# Tuning an antibody Fv against the splicing helicase BRR2

The starting design is an antibody Fv that lies across a largely helical, acidic face of its target. That target is the pre-mRNA-splicing helicase BRR2 from the Fusarium incarnatum-equiseti species complex, possibly a single domain of it.

Target sequence: MEDITYRPRTAATRAIFDSIITIVANNLGDVPHEVVCSTADAVLEYLKDDNIKGLDKKREVDDILGVTLRPKQWNGLVALGKKITDYGAQDDDENNSTA

Starting design: VH: QVQLVQSGAEVKKPGASVKVSCKASGYTFAFPRLSWVRQAPGQGLEWMGVINVKGNTEYAQKLQGRVTMTTDTSTSTAYMELRSLRSDDTAVYYCAREYRRGSDVWGQGTTVTVSS VL: DIQMTQSPSSLSASVGDRVTITCRASEDVYYWLSWYQQKPGKAPKLLIYAIDRLKTGVPSRFSGSGSGTDFTLTISSLQPEDFATYYCQQSYSGSTFGQGTKLEIK

Modelled complex:
């Protein structure tokens, strides 16, 4: 079993994930970049989980970030998660890296 | 992969305090949510509390006022301090990383013995 | 606090048996229910999260089901390595573990 940290494979998915990172960084404040990135990965995993309903999903993301996201911020994150999922469907077969 | 390595065993007297550390190692890792769970000899698991990456905490009601959980994100280390120790605080103390509120990575455990 | 009641507290079964362990919450815990396996001298190991989601690497003979306040862990065909104590955990409001179920293999 591999360590699963999201690693964008294209310029498009990198740009989308960078936008998620920016939102996470803005909410976390002054923490190391590695913490921002791993938090963004956890946020993305929640955004992609179809078994968690919308309000429960937001509760989890709010909890990870230590804030209560305003609707505009939350809707923005949801949209980014959808975009990265849509693009990732094209490249999913080669996303695993070997340590 | 991701590992949580805890500080070593401790022997304390009643009334003292103990501070257990939990360091993430392996692949670069942060603590989105990290919980502490203890287990007295021959007993079940007891949740103590949780801390997120911003340092927000929630403690078990039983321990409120005696426990403090902190993180140092620059060293990927979490700490749990339990004060005013009693003999029934004798237990193995675990840190655990949470994903979807399931504890998917556990430290090896730290034995704390409280005896007069 | 939300109370979690497991049953049975212990049981013995033969290799190949279907084993069912139940967990009852004092109030609705929604999706925030997980199951753990613990062997003597070891840290617990997550089996199932979010009621029925199998953690990667956990054998498919393990499954979870339930909703609201009543939850079930099922082992469809018991193996010798399944000797352990099993815990449920709610994480909806704070967190609470069940008392544990000790499973012995005969």
């Amino acid at each position: 079993m591999e360590d699963i940290t999201y690693r964008p494979r294209t310029a498009a998915t990198r740009a989308i994930f960078d936008s998620i990172i920016t939102i996470v960084a803005n909410n976390l404040g002054d923490v190391p970049h590695e913490v921002v990135c791993s938090t963004a990965d956890a946020v993305l995993e929640y955004l992609k989980d179809d078994n968690i309903k919308g309000l429960d999903k937001k509760r989890e993301v709010d909890d990870i970030l230590g804030v209560t996201l305003r609707p505009k911020q939350w809707n923005g994150l949801v949209a980014l998660g959808k975009k990265i999922t849509d693009y990732g469907a094209q490249d999913d077969d080669e996303n695993n890296s070997t340590a | 992969q991701v590992q949580l390595v805890q500080s070593g065993a401790e022997v304390k007297k009643p009334g003292a305090s103990v501070k257990v550390s939990c360091k993430a190692s392996g692949y670069t890792f942060a603590f989105p949510r990290l919980s502490w769970v203890r287990q007295a000899p021959g007993q079940g698991l007891e949740w103590m509390g949780v801390i997120n990456v911003k340092g927000n905490t929630e403690y078990a009601q039983k321990l409120q006022g005696r426990v403090t959980m902190t993180t140092d994100t620059s060293t990927s280390t979490a700490y749990m301090e339990l004060r005013s120790l009693r003999s029934d605080d004798t237990a193995v103390y675990y840190c655990a990383r949470e994903y979807r509120r399931g504890s998917d990575v556990w430290g090896q455990g730290t034995t704390v013995t409280v005896s007069s | 606090d939300i109370q979690m009641t497991q049953s049975p507290s212990s049981l013995s079964a033969s290799v190949g048996d279907r084993v069912t362990i139940t967990c009852r919450a004092s109030e609705d815990v929604y999706y925030w229910l997980s199951w753990y396996q613990q062997k003597p001298g070891k840290a617990p190991k997550l089996l199932i999260y979010a009621i029925d989601r199998l953690k990667t690497g956990v054998p498919s003979r393990f499954s979870g089901s339930g909703s609201g306040t009543d939850f079930t862990l099922t082992i469809s065909s018991l193996q010798p390595e399944d000797f352990a104590t099993y815990y449920c955990q709610q994480s909806y409001s704070g967190s609470t573990f069940g008392q544990g179920t000790k499973l012995e293999i005969k």

Every structure here is a prediction, and the binding outcomes are computed from those structures rather than measured. Numbering runs sequentially along each chain. Antibody residues are marked heavy or light, and unmarked residues belong to the target.

In CDR-H3, heavy Y99 hydrogen-bonds to E45, heavy R100 pairs with D49, and heavy R101 pairs with E60 and D63. Heavy R33 also reaches D63, and light R53 reaches D49. Nonpolar contacts include heavy P32 against I64 and heavy V53 against L28, while light Y31 and light W32 rest on D56 and E60.

## Heavy R100→N

This substitution is predicted to destabilize the complex. In CDR-H3, the arginine lies against Y46 and forms a salt bridge with D49. Asparagine is shorter and neutral, so it may leave D49 short of a partner in this setting, but the candidate has no reliable pose to confirm that.

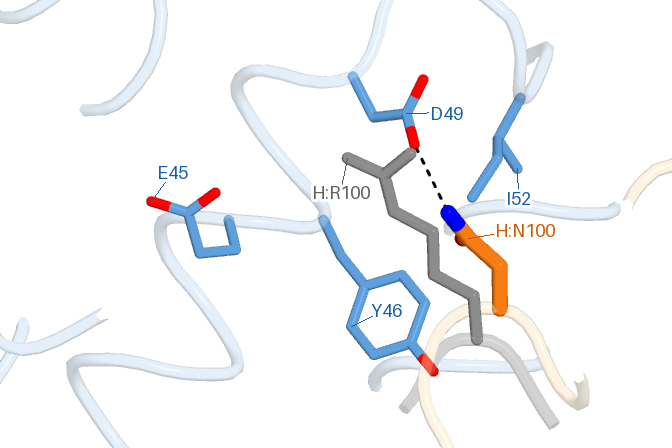
Heavy R100→N near target E45, Y46, D49 and I52, with the old side chain gray, the new one orange and the target blue. Here and below, any dashes link polar atoms that lie close in one sampled model; some don't hold up in repeat predictions, and the text doesn't count them.

## Heavy Y99→R and light T56→H

The pair performs about as well as the working design in silico. Heavy R99 trades the tyrosine's hydrogen bond to E45 for salt bridges with D41 and E45, while light position 56, in CDR-L2, makes no lasting contact either way. The contacts do not explain why better charge matching brings no gain, and neither substitution is kept.

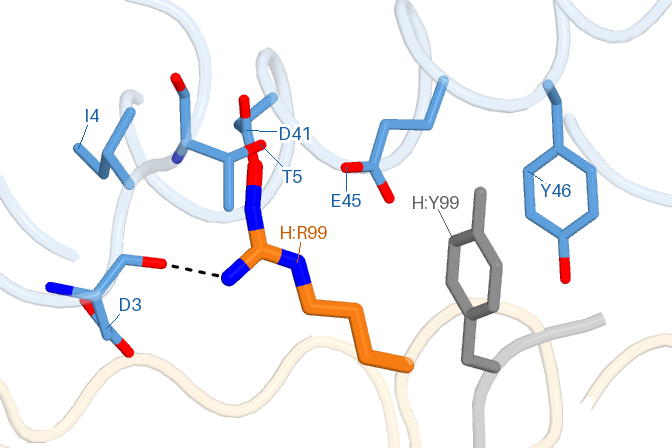
Heavy Y99→R beside target D3, I4, T5, D41, E45 and Y46.

## Heavy Y99→E, light T56→S and light Y92→D

The modelled interface deteriorates, and no dependable pose emerges. Glutamate at heavy 99 would face the like charge of E45. Aspartate replaces a CDR-L3 tyrosine whose backbone bonds to R59, and light T56 has no steady contact to lose. Repulsion is a plausible cause, though no single substitution can be blamed.

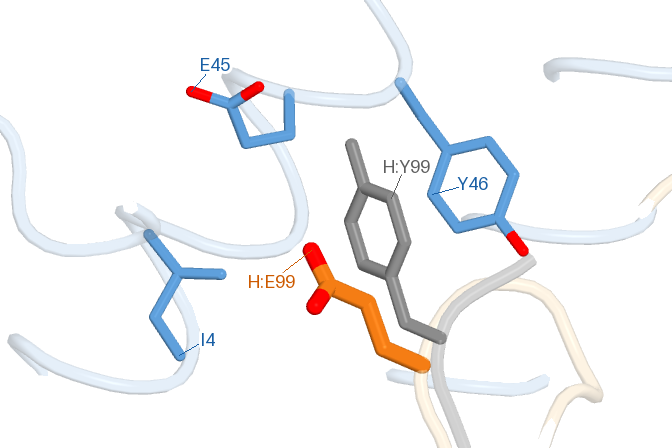
Heavy Y99→E beside target I4, E45 and Y46.

## Heavy A30→G and heavy E98→G

These glycines are expected to hurt. Heavy A30, in CDR-H1, only grazes V35 and S38, and heavy E98, in CDR-H3, has no persistent contact. Lost contacts therefore explain little, and the candidate's placement is uncertain. Glycine may make the loops too flexible.

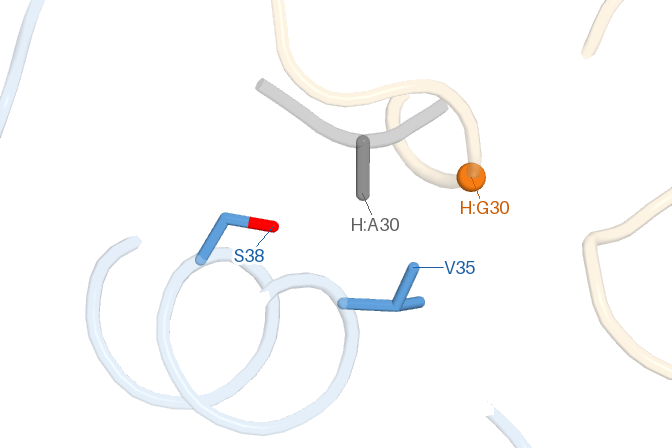
Heavy A30→G near target V35 and S38.

## Heavy N56→G, heavy R101→E and light Y92→H

Together these give a predicted loss, with no trustworthy pose. Heavy N56, in CDR-H2, merely brushes G66, and light Y92 bonds to R59 through its backbone. The likeliest cause is the charge reversal at heavy 101, where an acid replaces the partner of E60 and D63.

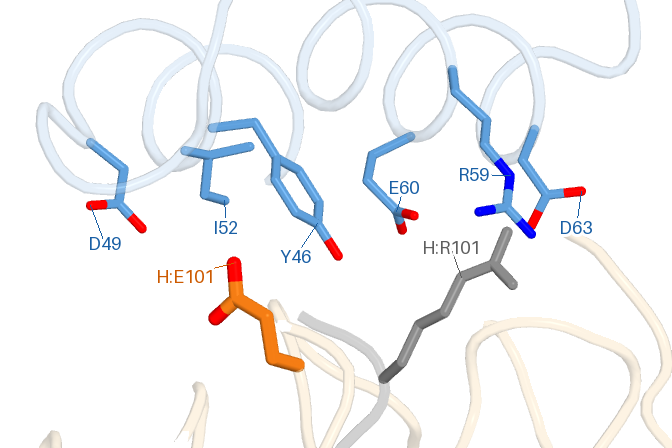
Heavy R101→E, laid onto the earlier design's pose, with target Y46, D49, I52, R59, E60 and D63.

## Heavy R100→H, heavy R101→H and light Y92→K

This candidate underperforms in silico and cannot be placed reliably. Histidine is shorter than arginine and mostly uncharged at neutral pH, so CDR-H3 probably gives up its salt bridges to D49, E60 and D63. Light K92 would also bring a positive charge near R59.

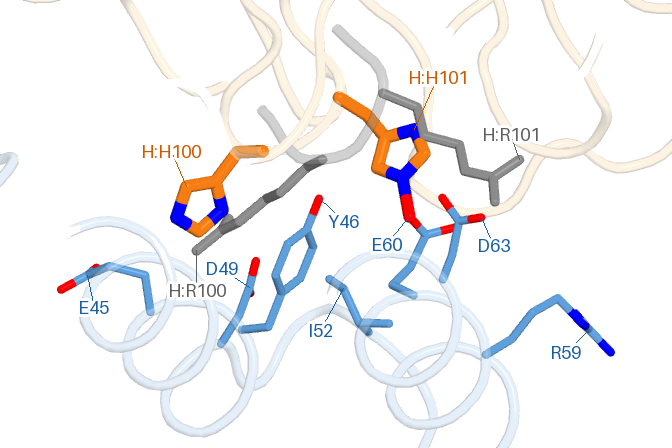
Heavy R100→H and heavy R101→H among target E45, Y46, D49, I52, R59, E60 and D63.

## Heavy R100→H, light W32→Y and light T56→R

The modelled interface holds level. Heavy H100 keeps the backbone bond to Y46, replaces the D49 salt bridge with a hydrogen bond and touches I52. In CDR-L1, light Y32 still rests on E60, now hydrogen-bonds to it and also meets D56. Light R56 finds no steady partner. The new contacts may offset the lost charge pairing, and the starting design remains the working design.

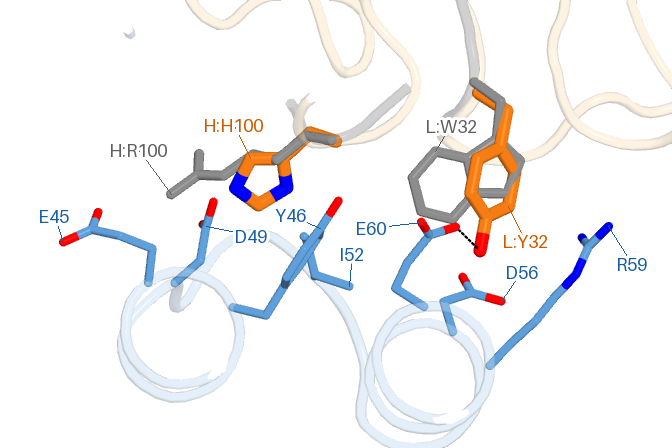
Heavy R100→H and light W32→Y with target E45, Y46, D49, I52, D56, R59 and E60.

## Heavy Y27→R, heavy Y99→N and heavy R101→E

The combination is predicted to destabilize the complex, and its pose is unresolved. Heavy Y27, in CDR-H1, has no regular target contact, while asparagine at heavy 99 removes the ring that lies against E45. Heavy E101 again puts an acid where E60 and D63 had an arginine, a likely but unisolated cause.

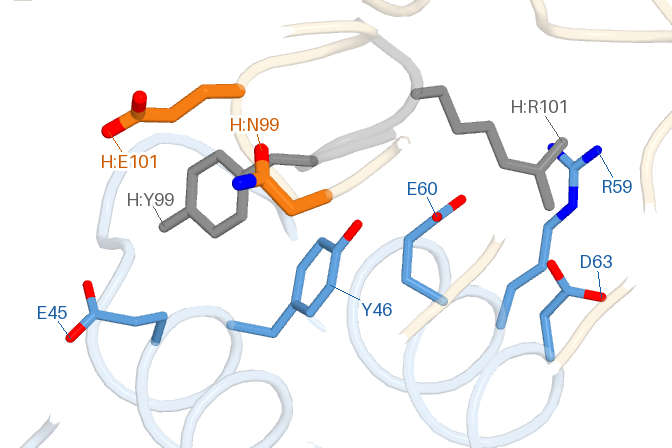
Heavy R101→E and heavy Y99→N, laid onto the earlier design's pose, with target E45, Y46, R59, E60 and D63.

## Light Y30→R

The modelled interface improves. This CDR-L1 tyrosine has no steady contact, whereas the long, positive arginine forms a salt bridge with D56 on a target helix. Light Y31 gains a hydrogen bond to the N51 backbone, although heavy R100 loses its backbone bond to Y46. The gain belongs to this lone substitution, probably through the new charge pair, and the candidate becomes the working design.

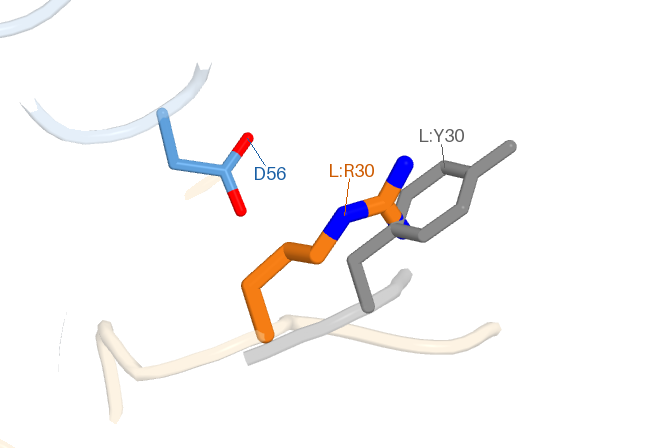
Light Y30→R beside target D56.

## Heavy Y99→F and light Y92→W

These aromatic exchanges leave predicted binding essentially unchanged. Heavy F99 lies against A42 and E45 just as the tyrosine now does, suggesting that the hydroxyl adds little here. Light W92 keeps the contact with R59, bonds to it through the backbone and extends to D56. The extra contact brings no net benefit, and neither substitution is carried forward.

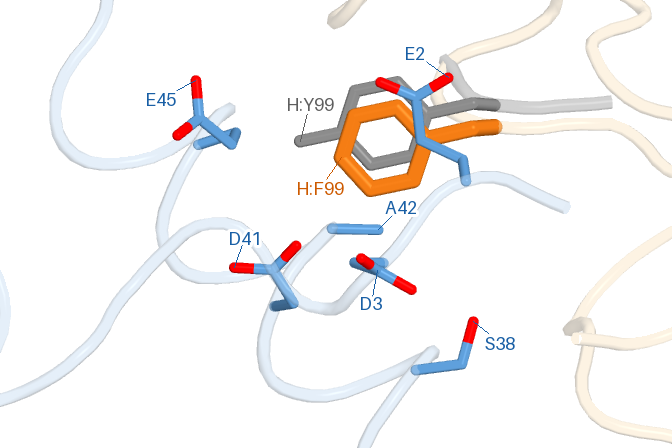
Heavy Y99→F with target E2, D3, S38, D41, A42 and E45.

## Heavy V53→I and light R30→Y

A large predicted loss follows, with no credible pose. Restoring light Y30 removes the salt bridge to D56. In CDR-H2, heavy V53 now sits against V35, where a bulkier isoleucine may crowd the helix. The reversion probably contributes, but the isoleucine's share is unknown.

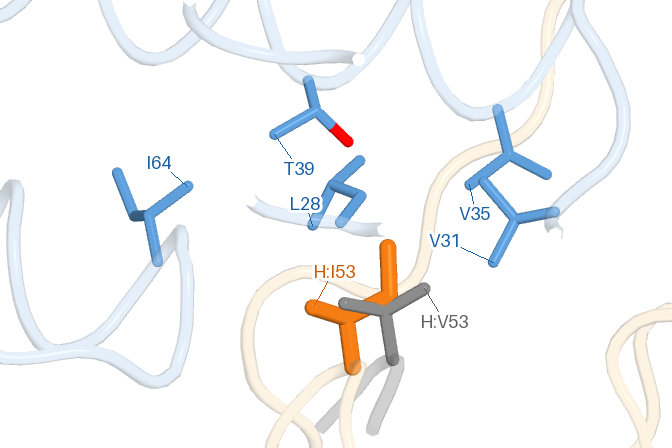
Heavy V53→I among target L28, V31, V35, T39 and I64.

## Heavy R100→N and light Y31→N

This candidate strongly outperforms the working design in silico and replaces it. Light N31 keeps the hydrogen bond to the N51 backbone while shedding the tyrosine's packing against N51, I52 and D56. Heavy N100 gives up the D49 salt bridge and only skims E45 and Y46.

The neighboring arginines then change partners. Heavy R101 leaves E60 and D63 for D49, heavy R33 picks up E60, and heavy P32 settles against A42. Heavy R100→N alone was a predicted loss in the starting design, so its effect appears to depend on context. Here the smaller side chains may let the loops seat better while D49 stays paired.

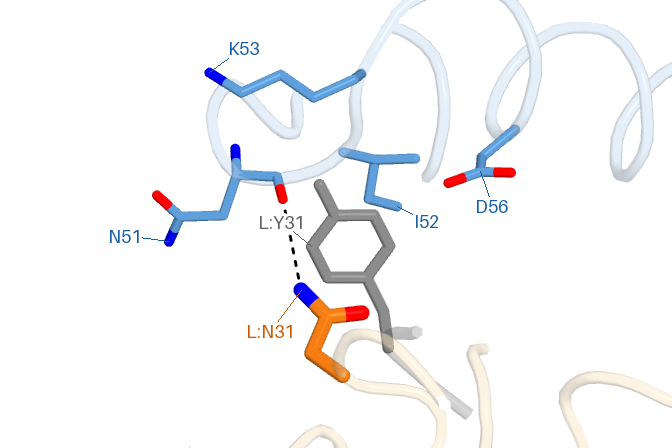
Light Y31→N near target N51, I52, K53 and D56.

## Heavy R97→N and heavy R101→F

The modelled interface deteriorates sharply, leaving no reliable pose. Heavy R97, at the base of CDR-H3, makes only glancing contact with E2. Heavy R101 lies against Y46 and I52 and pairs with D49. Phenylalanine could supply the packing but not the charge, which may account for much of the loss.

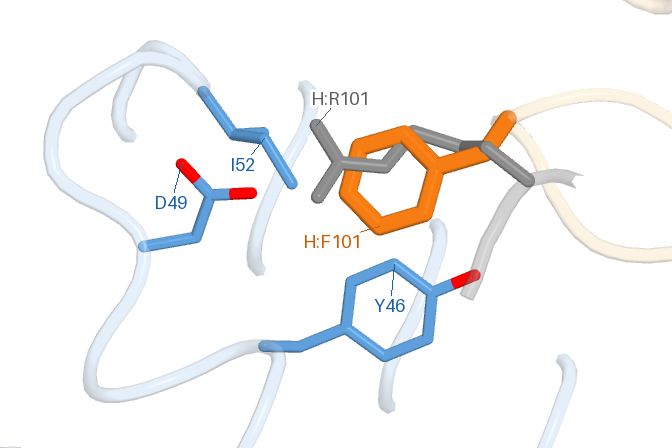
Heavy R101→F beside target Y46, D49 and I52.

## Heavy F29→V, heavy E58→K and heavy Y99→R

These substitutions are predicted to stabilize the complex, and all pass into the working design. Heavy R99 exchanges a hydrogen bond to D41 and packing on A42 and E45 for salt bridges with D41 and E45. In CDR-H1, heavy V29 touches E34, whereas the phenylalanine met V35 and bonded through its backbone to S38. Heavy 58, in CDR-H2, has no steady contact before or after, although lysine may suit the acidic surface better.

Heavy R97 also gains a salt bridge with D3, and heavy R33 and heavy R101 gain hydrogen bonds to Y46. Heavy Y99→R appeared earlier in a candidate with no net gain, so it cannot take the credit alone.

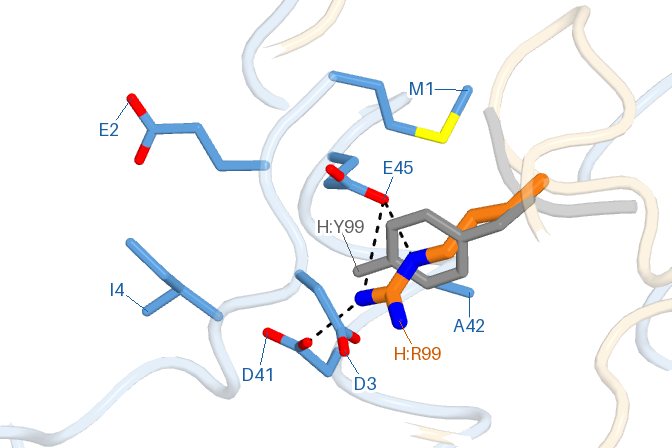
Heavy Y99→R with target M1, E2, D3, I4, D41, A42 and E45.

## Heavy R101→Y, light N31→Y and light Y92→W

This set of aromatics is expected to hurt. Heavy Y101 rests on Y46 and I52 but offers D49 a hydrogen bond in place of a salt bridge. Light Y31 packs against N51 and I52 without the bond to the N51 backbone, and light W92 loses the tyrosine's hydrogen bond to D56. Heavy R33 also releases Y46. New contacts from heavy R99 and heavy N100 apparently do not make up for these polar losses.

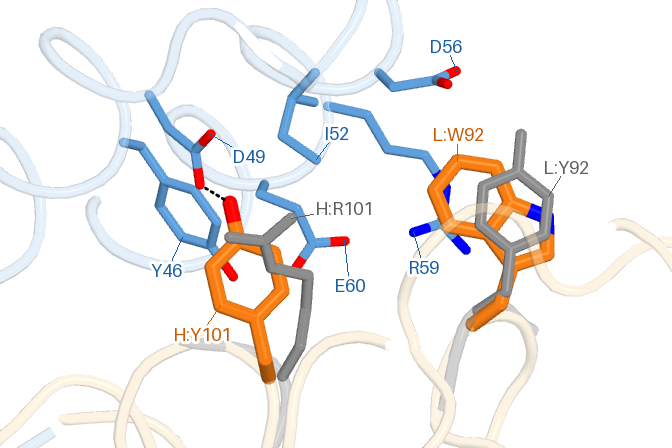
Heavy R101→Y and light Y92→W with target Y46, D49, I52, D56, R59 and E60.

## Light N31→R and light Y92→P

The candidate underperforms badly in silico. Light R31 touches N51 but no longer bonds to its backbone. Proline, which has neither a hydroxyl nor a backbone NH, loses the tyrosine's bonds to D56 and R59 and meets E60 instead. The whole pose shifts, with heavy R101 moving from D49 to E45 and heavy R97 losing D3. These light-chain hydrogen bonds may therefore help position the heavy chain too.

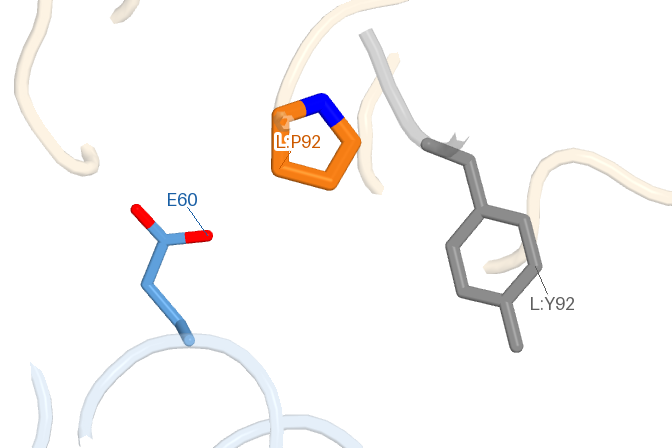
Light Y92→P near target E60, with the old binder laid onto the new pose.

## Heavy R33→I

This CDR-H1 substitution makes no appreciable predicted difference. Isoleucine keeps the contact with I64 but loses the hydrogen bond to Y46 and the salt bridges with E60 and D63. Heavy K58 takes over D63, which may compensate. The working design retains its arginine.

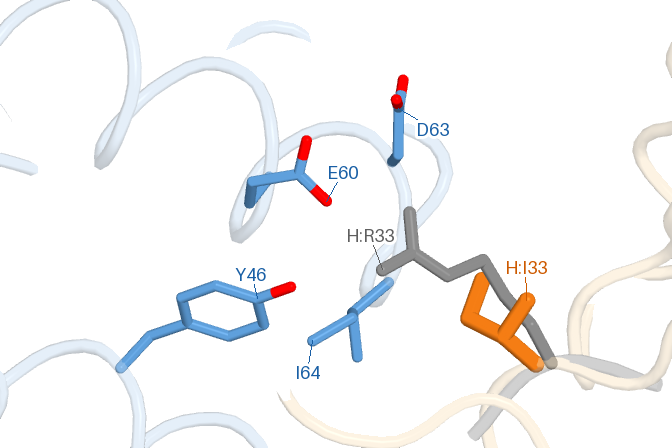
Heavy R33→I among target Y46, E60, D63 and I64.

## The final design

The best design overall carries heavy F29→V, E58→K, Y99→R and R100→N, with light Y30→R and Y31→N. It far outperforms the starting design in silico, and its interface is predicted with confidence.

Final sequence: VH: QVQLVQSGAEVKKPGASVKVSCKASGYTVAFPRLSWVRQAPGQGLEWMGVINVKGNTKYAQKLQGRVTMTTDTSTSTAYMELRSLRSDDTAVYYCARERNRGSDVWGQGTTVTVSS VL: DIQMTQSPSSLSASVGDRVTITCRASEDVRNWLSWYQQKPGKAPKLLIYAIDRLKTGVPSRFSGSGSGTDFTLTISSLQPEDFATYYCQQSYSGSTFGQGTKLEIK

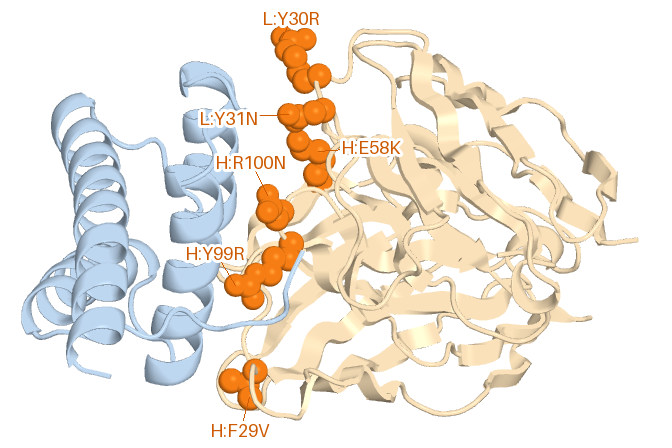
The whole final complex, with the target pale blue, the binder pale orange and side chains that differ from the start as orange spheres.

## What this target wants from a binder

The predictions favor long, positive side chains that each reach an acidic partner: light R30 for D56, heavy R101 and light R53 for D49, heavy R99 for D41 and E45, and heavy R97 for D3. Light R30 has the clearest evidence, because it is tested alone. Every candidate that replaces heavy R101 fares worse, though always with other substitutions present. Charge is not essential everywhere, since heavy 33 accepts isoleucine when heavy K58 covers D63.

Around these charges, the models favor small polar residues at heavy 100 and light 31, introduced together, with light N31 bonding to the N51 backbone. Aromatics suit light 32 and light 92, along the helix bearing D56, R59 and E60. Compact nonpolar residues at heavy 29, 30, 32 and 53 lie against E34, S38, A42, L28 and V35, while heavy N52 and heavy K54 bond to the target backbone.

The predictions argue against acids at heavy 99 or 101, paired glycines at heavy 30 and 98, and proline at light 92, although each comes from a combined change. Above all, they favor keeping both D49 and D56 paired with arginine.